# Designing a minibinder against DsrE

A tryptophan on a β-strand marks this site on the archaeal sulfur reduction protein DsrE. Nearby lie a methionine-bearing helix and a strand with its edge open for pairing.

Target sequence: MGNITIGILTRPYGSRNIAFVLKLSKAAVEKGHSVKLWLSADSTTVLKKNQHKYKKTFHFEDDIKELLEKGVEIVACESCVEMRGVTKEDLIEGVPMKTMTWFMEAALTADASLLIGEE

Starting minibinder: HRRRRDDEDEDERRERRIEAKFFFRMLRMFQRQHVMSEDDFEEIMELAEKRGLDPSSGQVDEELEEEDDVEGDEGPPFVVFTPKPFRAAIAEQ

A model of the two together, with the target as the first chain:
């Protein structure tokens, strides 16, 4: 059992990075690892609740809820959601807001850490 | 035993330099991605100071990275930090 911290800054649509990170987190937690997942910048928009499914396009809300149920700690970048007009009430239940400083410390203390940014 | 104490101090300094390298690589990535506010930067630098992370301690590693950054980007769009072998060895004692 190990501690894994993952941060992601990429756009949720037109990039496969969100889907990759969610699959990685699921595999890790199913192997018994403790997973912390921090979404920042445009990635935070997948953390809004009540997103509509449209013609089998990108839709991550159910995947997020599954990970939360499996015990993955999923955290939104506070300034990023605020800048985008996303309130605490707009976020999927169980997703706290934390600062970039929280992520930096979590990443340093984990057994493995990954930070994915835009190309 | 002075010799053992000196070796432990060197291991701690090396581990701190490794932490500093990854910390400032992540910081530089946040800067390049334009996702860090001035308040974020100040808080992160306070964290660095609290943990004793010295940006200059990684200069040798930055020279090695210069060999990789020929095209002007400051590295790949991701940073990976894996478990330290020294923690595993210490835990077995």
């Amino acid at each position: 059992m190990g501690n894994i911290t993952i941060g992601i800054l990429t756009r949720p649509y037109g990039s496969r990075n969100i889907a990759f990170v969610l699959k990685l987190s699921k595999a890790a937690v199913e192997k018994g690892h403790s997973v912390k997942l921090w979404l920042s910048a445009d990635s935070t928009t997948v953390l809004k609740k009540n997103q509509h499914k449209y013609k089998k396009t990108f839709h991550f809300e159910d995947d997020i809820k599954e990970l939360l149920e499996k015990g993955v700690e999923i955290v939104a970048c506070e300034s990023c959601v605020e800048m985008r007009g996303v309130t605490k009430e707009d976020l999927i239940e169980g997703v706290p807001m934390k600062t970039m400083t929280w992520f930096m410390e979590a990443a340093l203390t984990a057994d493995a850490s990954l930070l994915i940014g835009e190309e | 035993h002075r010799r053992r104490r000196d070796d432990e101090d060197e291991d701690e300094r090396r581990e701190r330099r490794i932490e500093a390298k990854f910390f400032f690589r992540m910081l530089r990535m946040f800067q390049r991605q334009h996702v860090m506010s001035e308040d974020d930067f100040e808080e992160i630098m306070e964290l660095a100071e609290k943990r004793g992370l010295d940006p200059s301690s990684g200069q040798v590693d930055e020279e090695l990275e210069e060999e990789d950054d020929v095209e002007g980007d400051e590295g790949p769009p991701f940073v990976v930090f894996t478990p330290k072998p020294f923690r595993a060895a210490i835990a077995e004692q």

Structures and binding changes were all computed by a prediction model rather than measured.

The binder's first two helices lay against target Met100 to Leu108, while its strand paired along target Ser113 to Gly117. Each step modified the parent, the best design so far. Residues numbered 99 or above are the target's; lower numbers are the binder's unless labelled otherwise.

## Step 1: phenylalanine 23 to valine

Phe23, in the first helix, packed against Met104 and Leu108. In the valine variant, the binder's predicted hold was weaker. Valine reached both residues, but probably covered this greasy surface less fully than the ring.

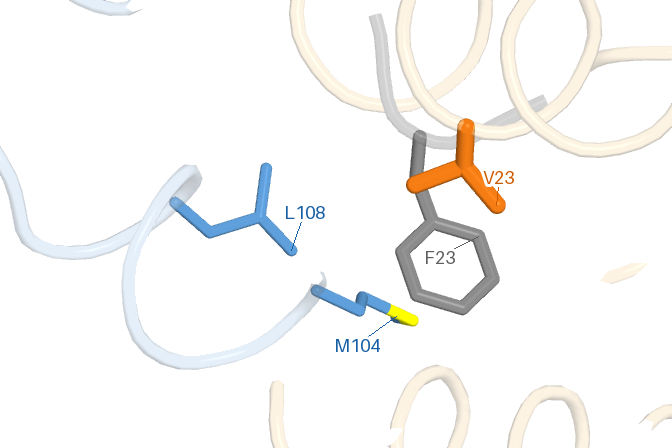
Phenylalanine 23 to valine beside Met104 and Leu108, with the old side chain gray, the new one orange and target residues blue. Throughout, dashed lines are the polar contacts of just the one model drawn; the text goes by what most predictions agree on, which may be fewer bonds.

## Step 2: phenylalanine 30 to isoleucine, valine 35 to isoleucine, phenylalanine 81 to tryptophan

Phe30 sat among target Leu9, Trp38, Met100, Phe103, Met104 and Leu115. Loop residue Val35 grazed that patch, while strand residue Phe81 touched Leu108 and paired with Ser113.

The combination was predicted to bind more poorly than the parent. Ile30 lost Met104, Ile35 met target Met83, and Trp81 lost Leu108 and the backbone hydrogen bond. Either packing or pairing could explain the decline.

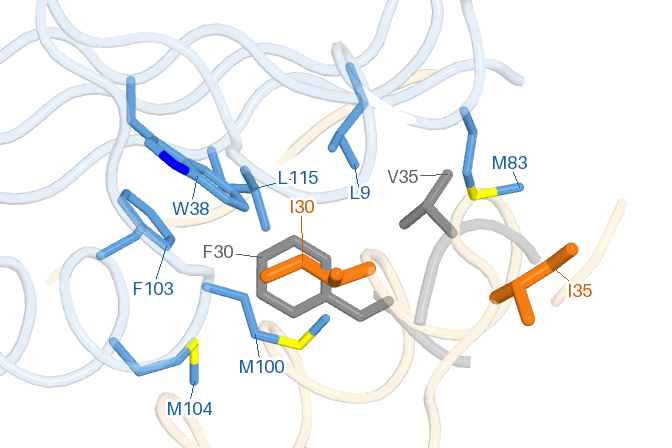
Phenylalanine 30 and valine 35 to isoleucine, near target Trp38, Met83 and Met104.

## Step 3: proline 77 to aspartate, phenylalanine 81 to leucine

Pro77 touched Glu119 and bonded to Gly117 through its backbone, at the opposite end of the pairing from Phe81. The modelled effect was detrimental. Both new residues barely reached the target and lost their backbone bonds, suggesting a frayed strand.

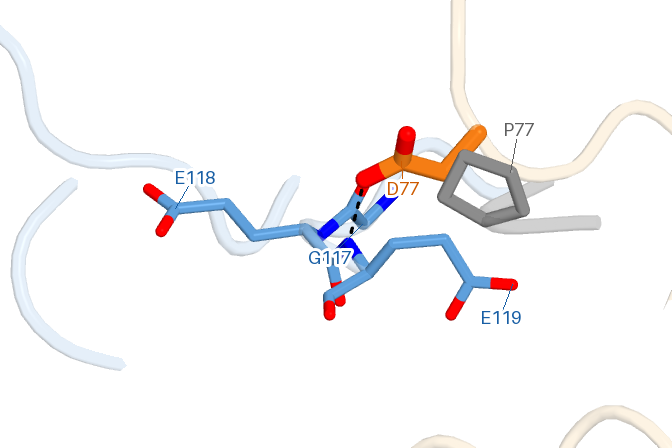
Proline 77 to aspartate beside Gly117, Glu118 and Glu119.

## Step 4: glutamate 43 to glutamine

Glu43, in the second helix, hydrogen-bonded to Thr101. The predicted effect was neutral, and the parent stayed. Glutamine kept the bond, which apparently needed no charge.

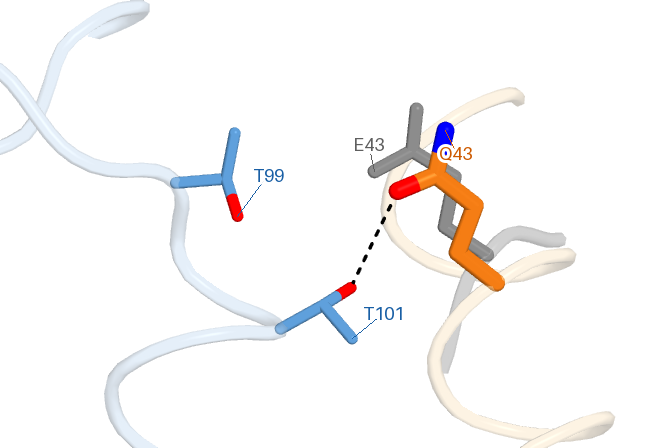
Glutamate 43 to glutamine near Thr99 and Thr101.

## Step 5: glutamate 19 to alanine, isoleucine 44 to leucine, proline 83 to arginine

Glu19 rested on Leu108, Ile44 on Met100 and Met104, and Pro83, just past the strand, on Asp111. The variant's computed hold was stronger, making it the new parent.

Ala19 barely touched Leu108, and Leu44 added Thr101. Arg83 hydrogen-bonded to the backbones of Leu108 and Ala110 and formed a main-chain bond with Asp111. Unlike proline, arginine has a backbone NH to donate, so extended pairing is plausible, although no substitution was isolated.

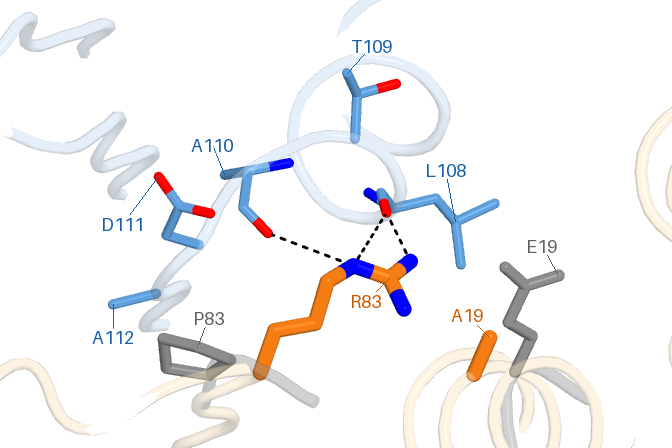
Proline 83 to arginine and glutamate 19 to alanine, near Leu108, Ala110 and Asp111.

## Step 6: phenylalanine 81 to leucine

In this parent, Phe81 both packed against and paired with Ser113. Leucine was predicted to leave binding about the same and was not kept. The backbone bond survived, so the ring seemed dispensable here. That casts suspicion on Asp77 in step 3, though the parent differed.

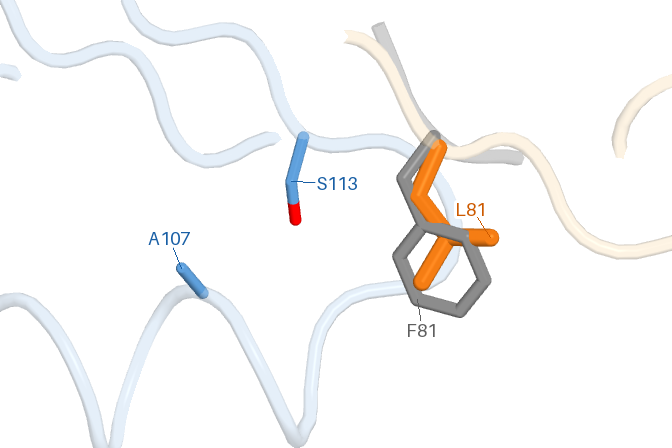
Phenylalanine 81 to leucine near Ala107 and Ser113.

## Step 7: proline 76 to glycine, threonine 82 to isoleucine, glutamate 92 to asparagine

Pro76 had no steady contact, strand residue Thr82 touched Ala112, and Glu92 formed a salt bridge with target Lys31. The computed effect was unfavorable. Ile82 made a backbone bond with Ser113, but Asn92 lost the bridge and Arg83 stopped packing on Asp111. Glycine may also have loosened the loop before the strand.

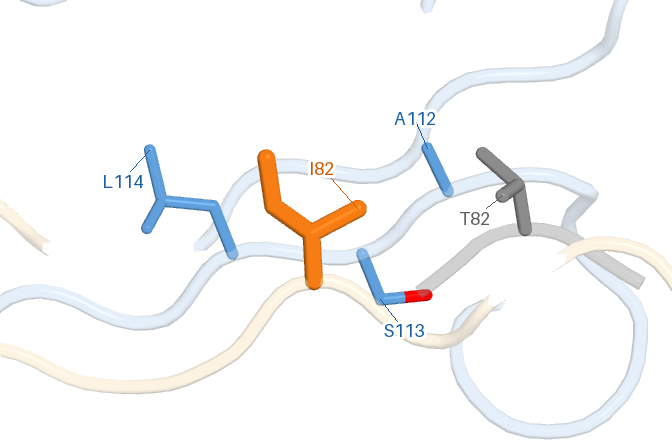
Threonine 82 to isoleucine near Ala112, Ser113 and Leu114, with the old binder laid onto the new pose.

## Step 8: phenylalanine 30 to tyrosine, alanine 89 to threonine

Phe30 occupied the hydrophobic patch, while Ala89 brushed target His33. The predicted effect was negative. Tyr30 hydrogen-bonded to target Trp38 and Ser40 but left Phe103 and Leu115, and Thr89 made no lasting contact. The new bonds may not have repaid the lost packing.

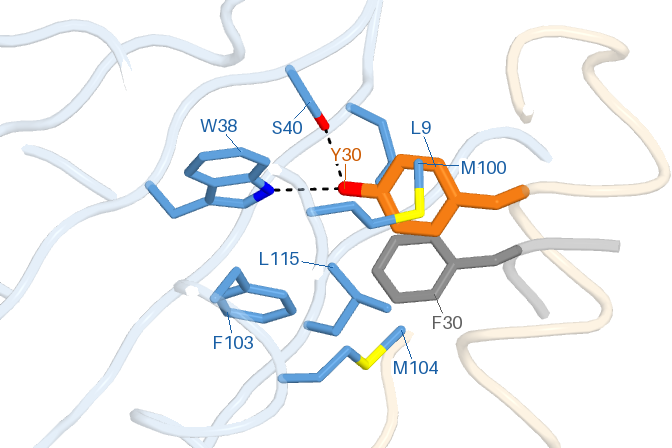
Phenylalanine 30 to tyrosine among target Trp38, Ser40, Phe103 and Leu115.

## Step 9: phenylalanine 78 to tyrosine, valine 79 to leucine, glutamine 93 to aspartate

On the strand, Phe78 touched Ile116 and Val79 paired with Leu115; terminal Gln93 was free. The variant's modelled hold was weaker. Tyr78 added Leu114, Leu79 kept its pairing, and Asp93 formed a salt bridge with target Lys31. Although Phe81 lost packing on Ser113, the contacts offered no clear explanation.

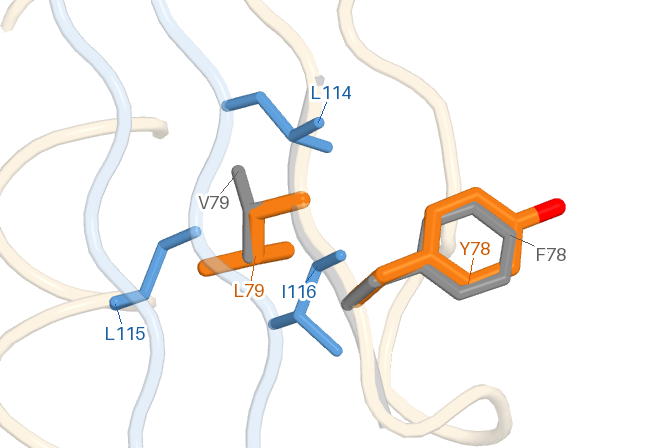
Phenylalanine 78 to tyrosine and valine 79 to leucine, along Leu114, Leu115 and Ile116.

## Step 10: glutamate 92 to glutamine

Glu92, in the last helix, held the salt bridge to target Lys31. Predicted binding was essentially unchanged, and the parent stayed. Glutamine lost the contact, so this bridge probably counted for little, here or in step 7.

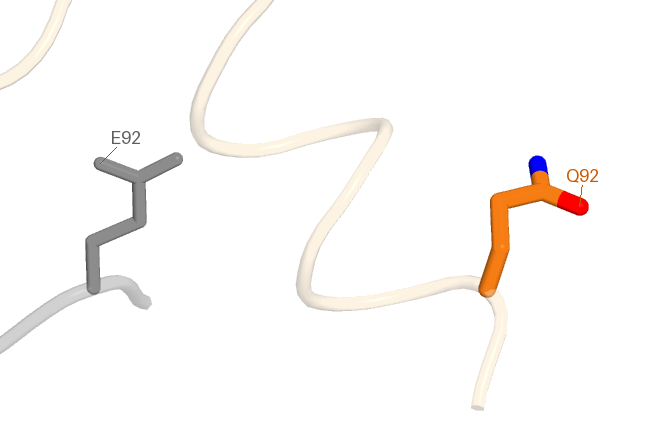
Glutamate 92 to glutamine, with the old binder laid onto the new pose and no target residue close enough to draw.

## Step 11: methionine 29 to leucine, valine 80 to alanine

Met29, in the first helix, lay across Leu115, Ile116 and Gly117; Val80 skimmed Ser113 and Leu114. The computed effect was favorable, and both substitutions were carried forward.

Leu29 kept Leu115 and Gly117, Ala80 remained marginal, and Pro76 gained Ile116. Smaller side chains may have let the chains settle together, but the contacts did not establish a cause.

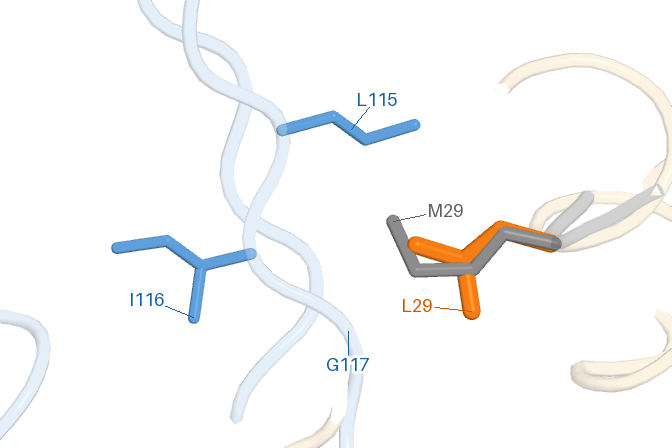
Methionine 29 to leucine against Leu115, Ile116 and Gly117.

## Step 12: methionine 26 to tyrosine, phenylalanine 30 to serine, glutamine 33 to threonine

Met26 packed on Phe103, Met104, Ala107 and Leu115, one turn from Phe30. Gln33 touched target Leu9 and bonded to the Glu118 backbone. The predicted effect was strongly negative.

Ser30 retained only Met100, and Thr33 lost the bond. Tyr26 reached into the vacated patch and hydrogen-bonded to target Trp38, apparently without making up for those losses.

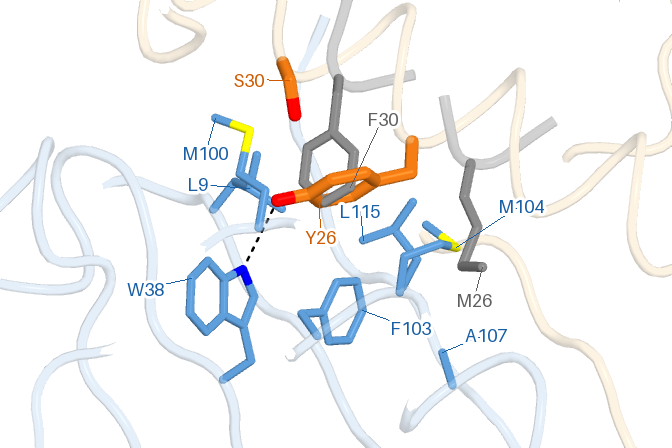
Methionine 26 to tyrosine and phenylalanine 30 to serine, near target Trp38, Met100 and Phe103.

## Step 13: methionine 36 to lysine, phenylalanine 78 to alanine, phenylalanine 81 to glutamine

Loop residue Met36 touched Met100, Phe78 covered Leu114 and Ile116, and Phe81 paired with Ser113. The variant's expected hold was weaker. Lys36 and Gln81 preserved their contacts, whereas Ala78 hardly reached the target. Lost hydrophobic cover seems a likely contributor.

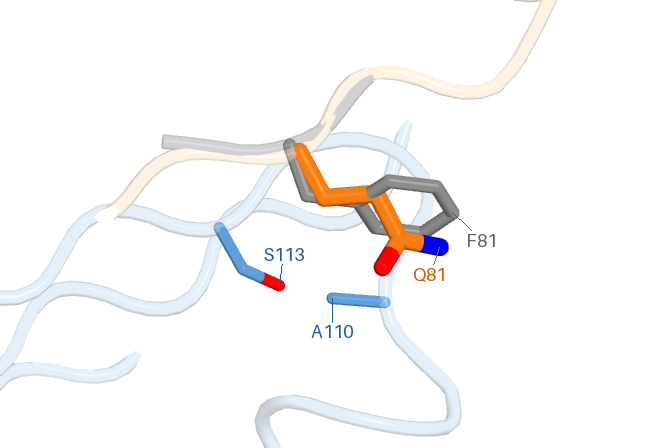
Phenylalanine 81 to glutamine near Ala110 and Ser113.

## Step 14: phenylalanine 22 to valine

Phe22, in the first helix, packed against Ala107 and Ser113. Valine was predicted to make a better binder, which became the parent. It touched Ala107 and Leu108, while Met26 gained Ser113 and Arg51 gained Leu108. Removing the bulky ring perhaps let the helices seat more closely.

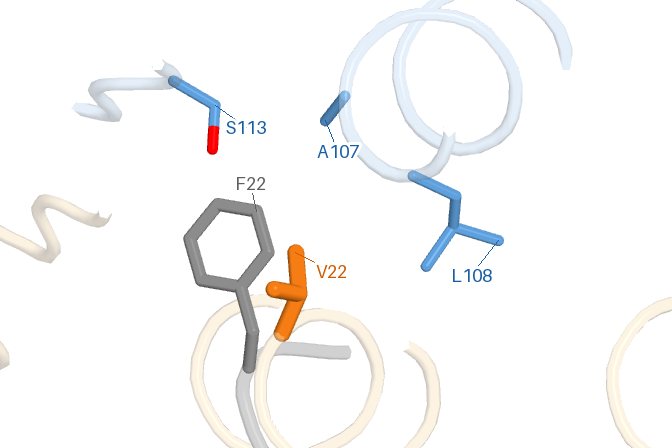
Phenylalanine 22 to valine near Ala107, Leu108 and Ser113.

## Step 15: phenylalanine 23 to leucine, phenylalanine 30 to tyrosine, arginine 51 to threonine

Phe23 and Arg51 both touched Leu108, and Phe30 filled its usual patch. The modelled effect was severely detrimental. Neither Leu23 nor Thr51 reached Leu108, and Tyr30 again gave up Phe103 while bonding to target Trp38 and Ser40. Packing losses at both ends of the target helix probably added up.

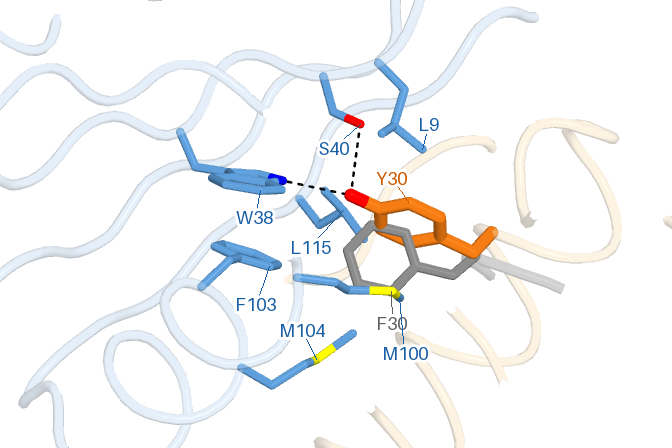
Phenylalanine 30 to tyrosine beside target Trp38, Ser40 and Phe103.

## Step 16: histidine 1 to glycine, valine 70 to glutamate, proline 77 to glutamate

His1 and Val70 had no steady contacts; Pro77 paired with Gly117 and packed on it and Glu118. The predicted effect was neutral, and none was kept. Glu77 retained the backbone bond, and the other two stayed clear. Lost pairing therefore seems a better explanation for step 3 than negative charge alone.

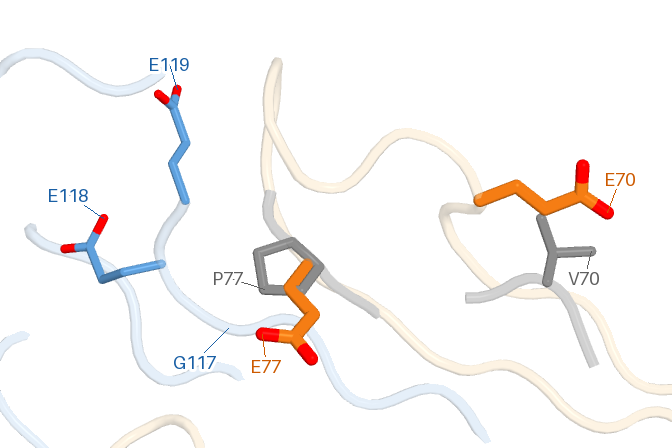
Proline 77 and valine 70 to glutamate, with Gly117, Glu118 and Glu119.

## Step 17: phenylalanine 30 to methionine, aspartate 40 to glycine, arginine 83 to valine

Phe30 and second-helix Asp40 both touched Met100, while Arg83 bonded to Ala110 and Asp111. The variant's computed hold was far weaker.

Met30 touched target Trp38 but lost target Leu9, Phe103 and Leu115. Gly40 barely met Met100, and Val83 kept Asp111 but lost Ala110. All three may have contributed.

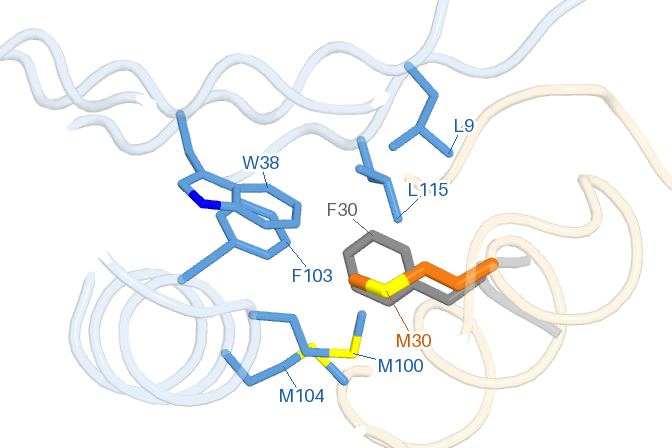
Phenylalanine 30 to methionine among target Leu9, Trp38, Phe103 and Leu115.

## The best design

The step 14 design came out on top, with a confidently modelled interface and far better predicted binding than the start. It carried Ala19, Val22, Leu29, Leu44, Ala80 and Arg83.

Final sequence: HRRRRDDEDEDERRERRIAAKVFFRMLRLFQRQHVMSEDDFEELMELAEKRGLDPSSGQVDEELEEEDDVEGDEGPPFVAFTRKPFRAAIAEQ

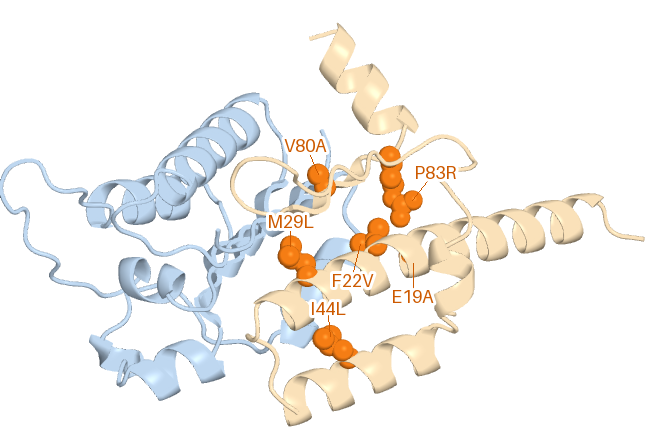
The final complex, with the target pale blue, the binder pale orange and side chains that differ from the start as orange spheres.

## What this target wants

The predictions favored hydrophobic cover from Met100 to Leu108 and across Leu115, supplied by Phe23, Met26, Phe30 and leucines at 29, 44 and 47. Every variant replacing Phe30 fared worse, although each carried other substitutions. Size preferences were local: phenylalanine beat valine at 23, while valine beat phenylalanine at 22.

They also favored continuous backbone pairing from positions 77, 79, 81 and 83 to Gly117, Leu115, Ser113 and Asp111. Positions 77 and 81 tolerated some other side chains when that pairing survived. The best design kept an aromatic at 78, and used Gln33 and Arg83 to reach the target's backbone. Charge appeared optional at 43 and 92.

The predictions argued against fraying the strand, uncovering Leu108, or trading hydrophobic packing for hydrogen bonds to target Trp38.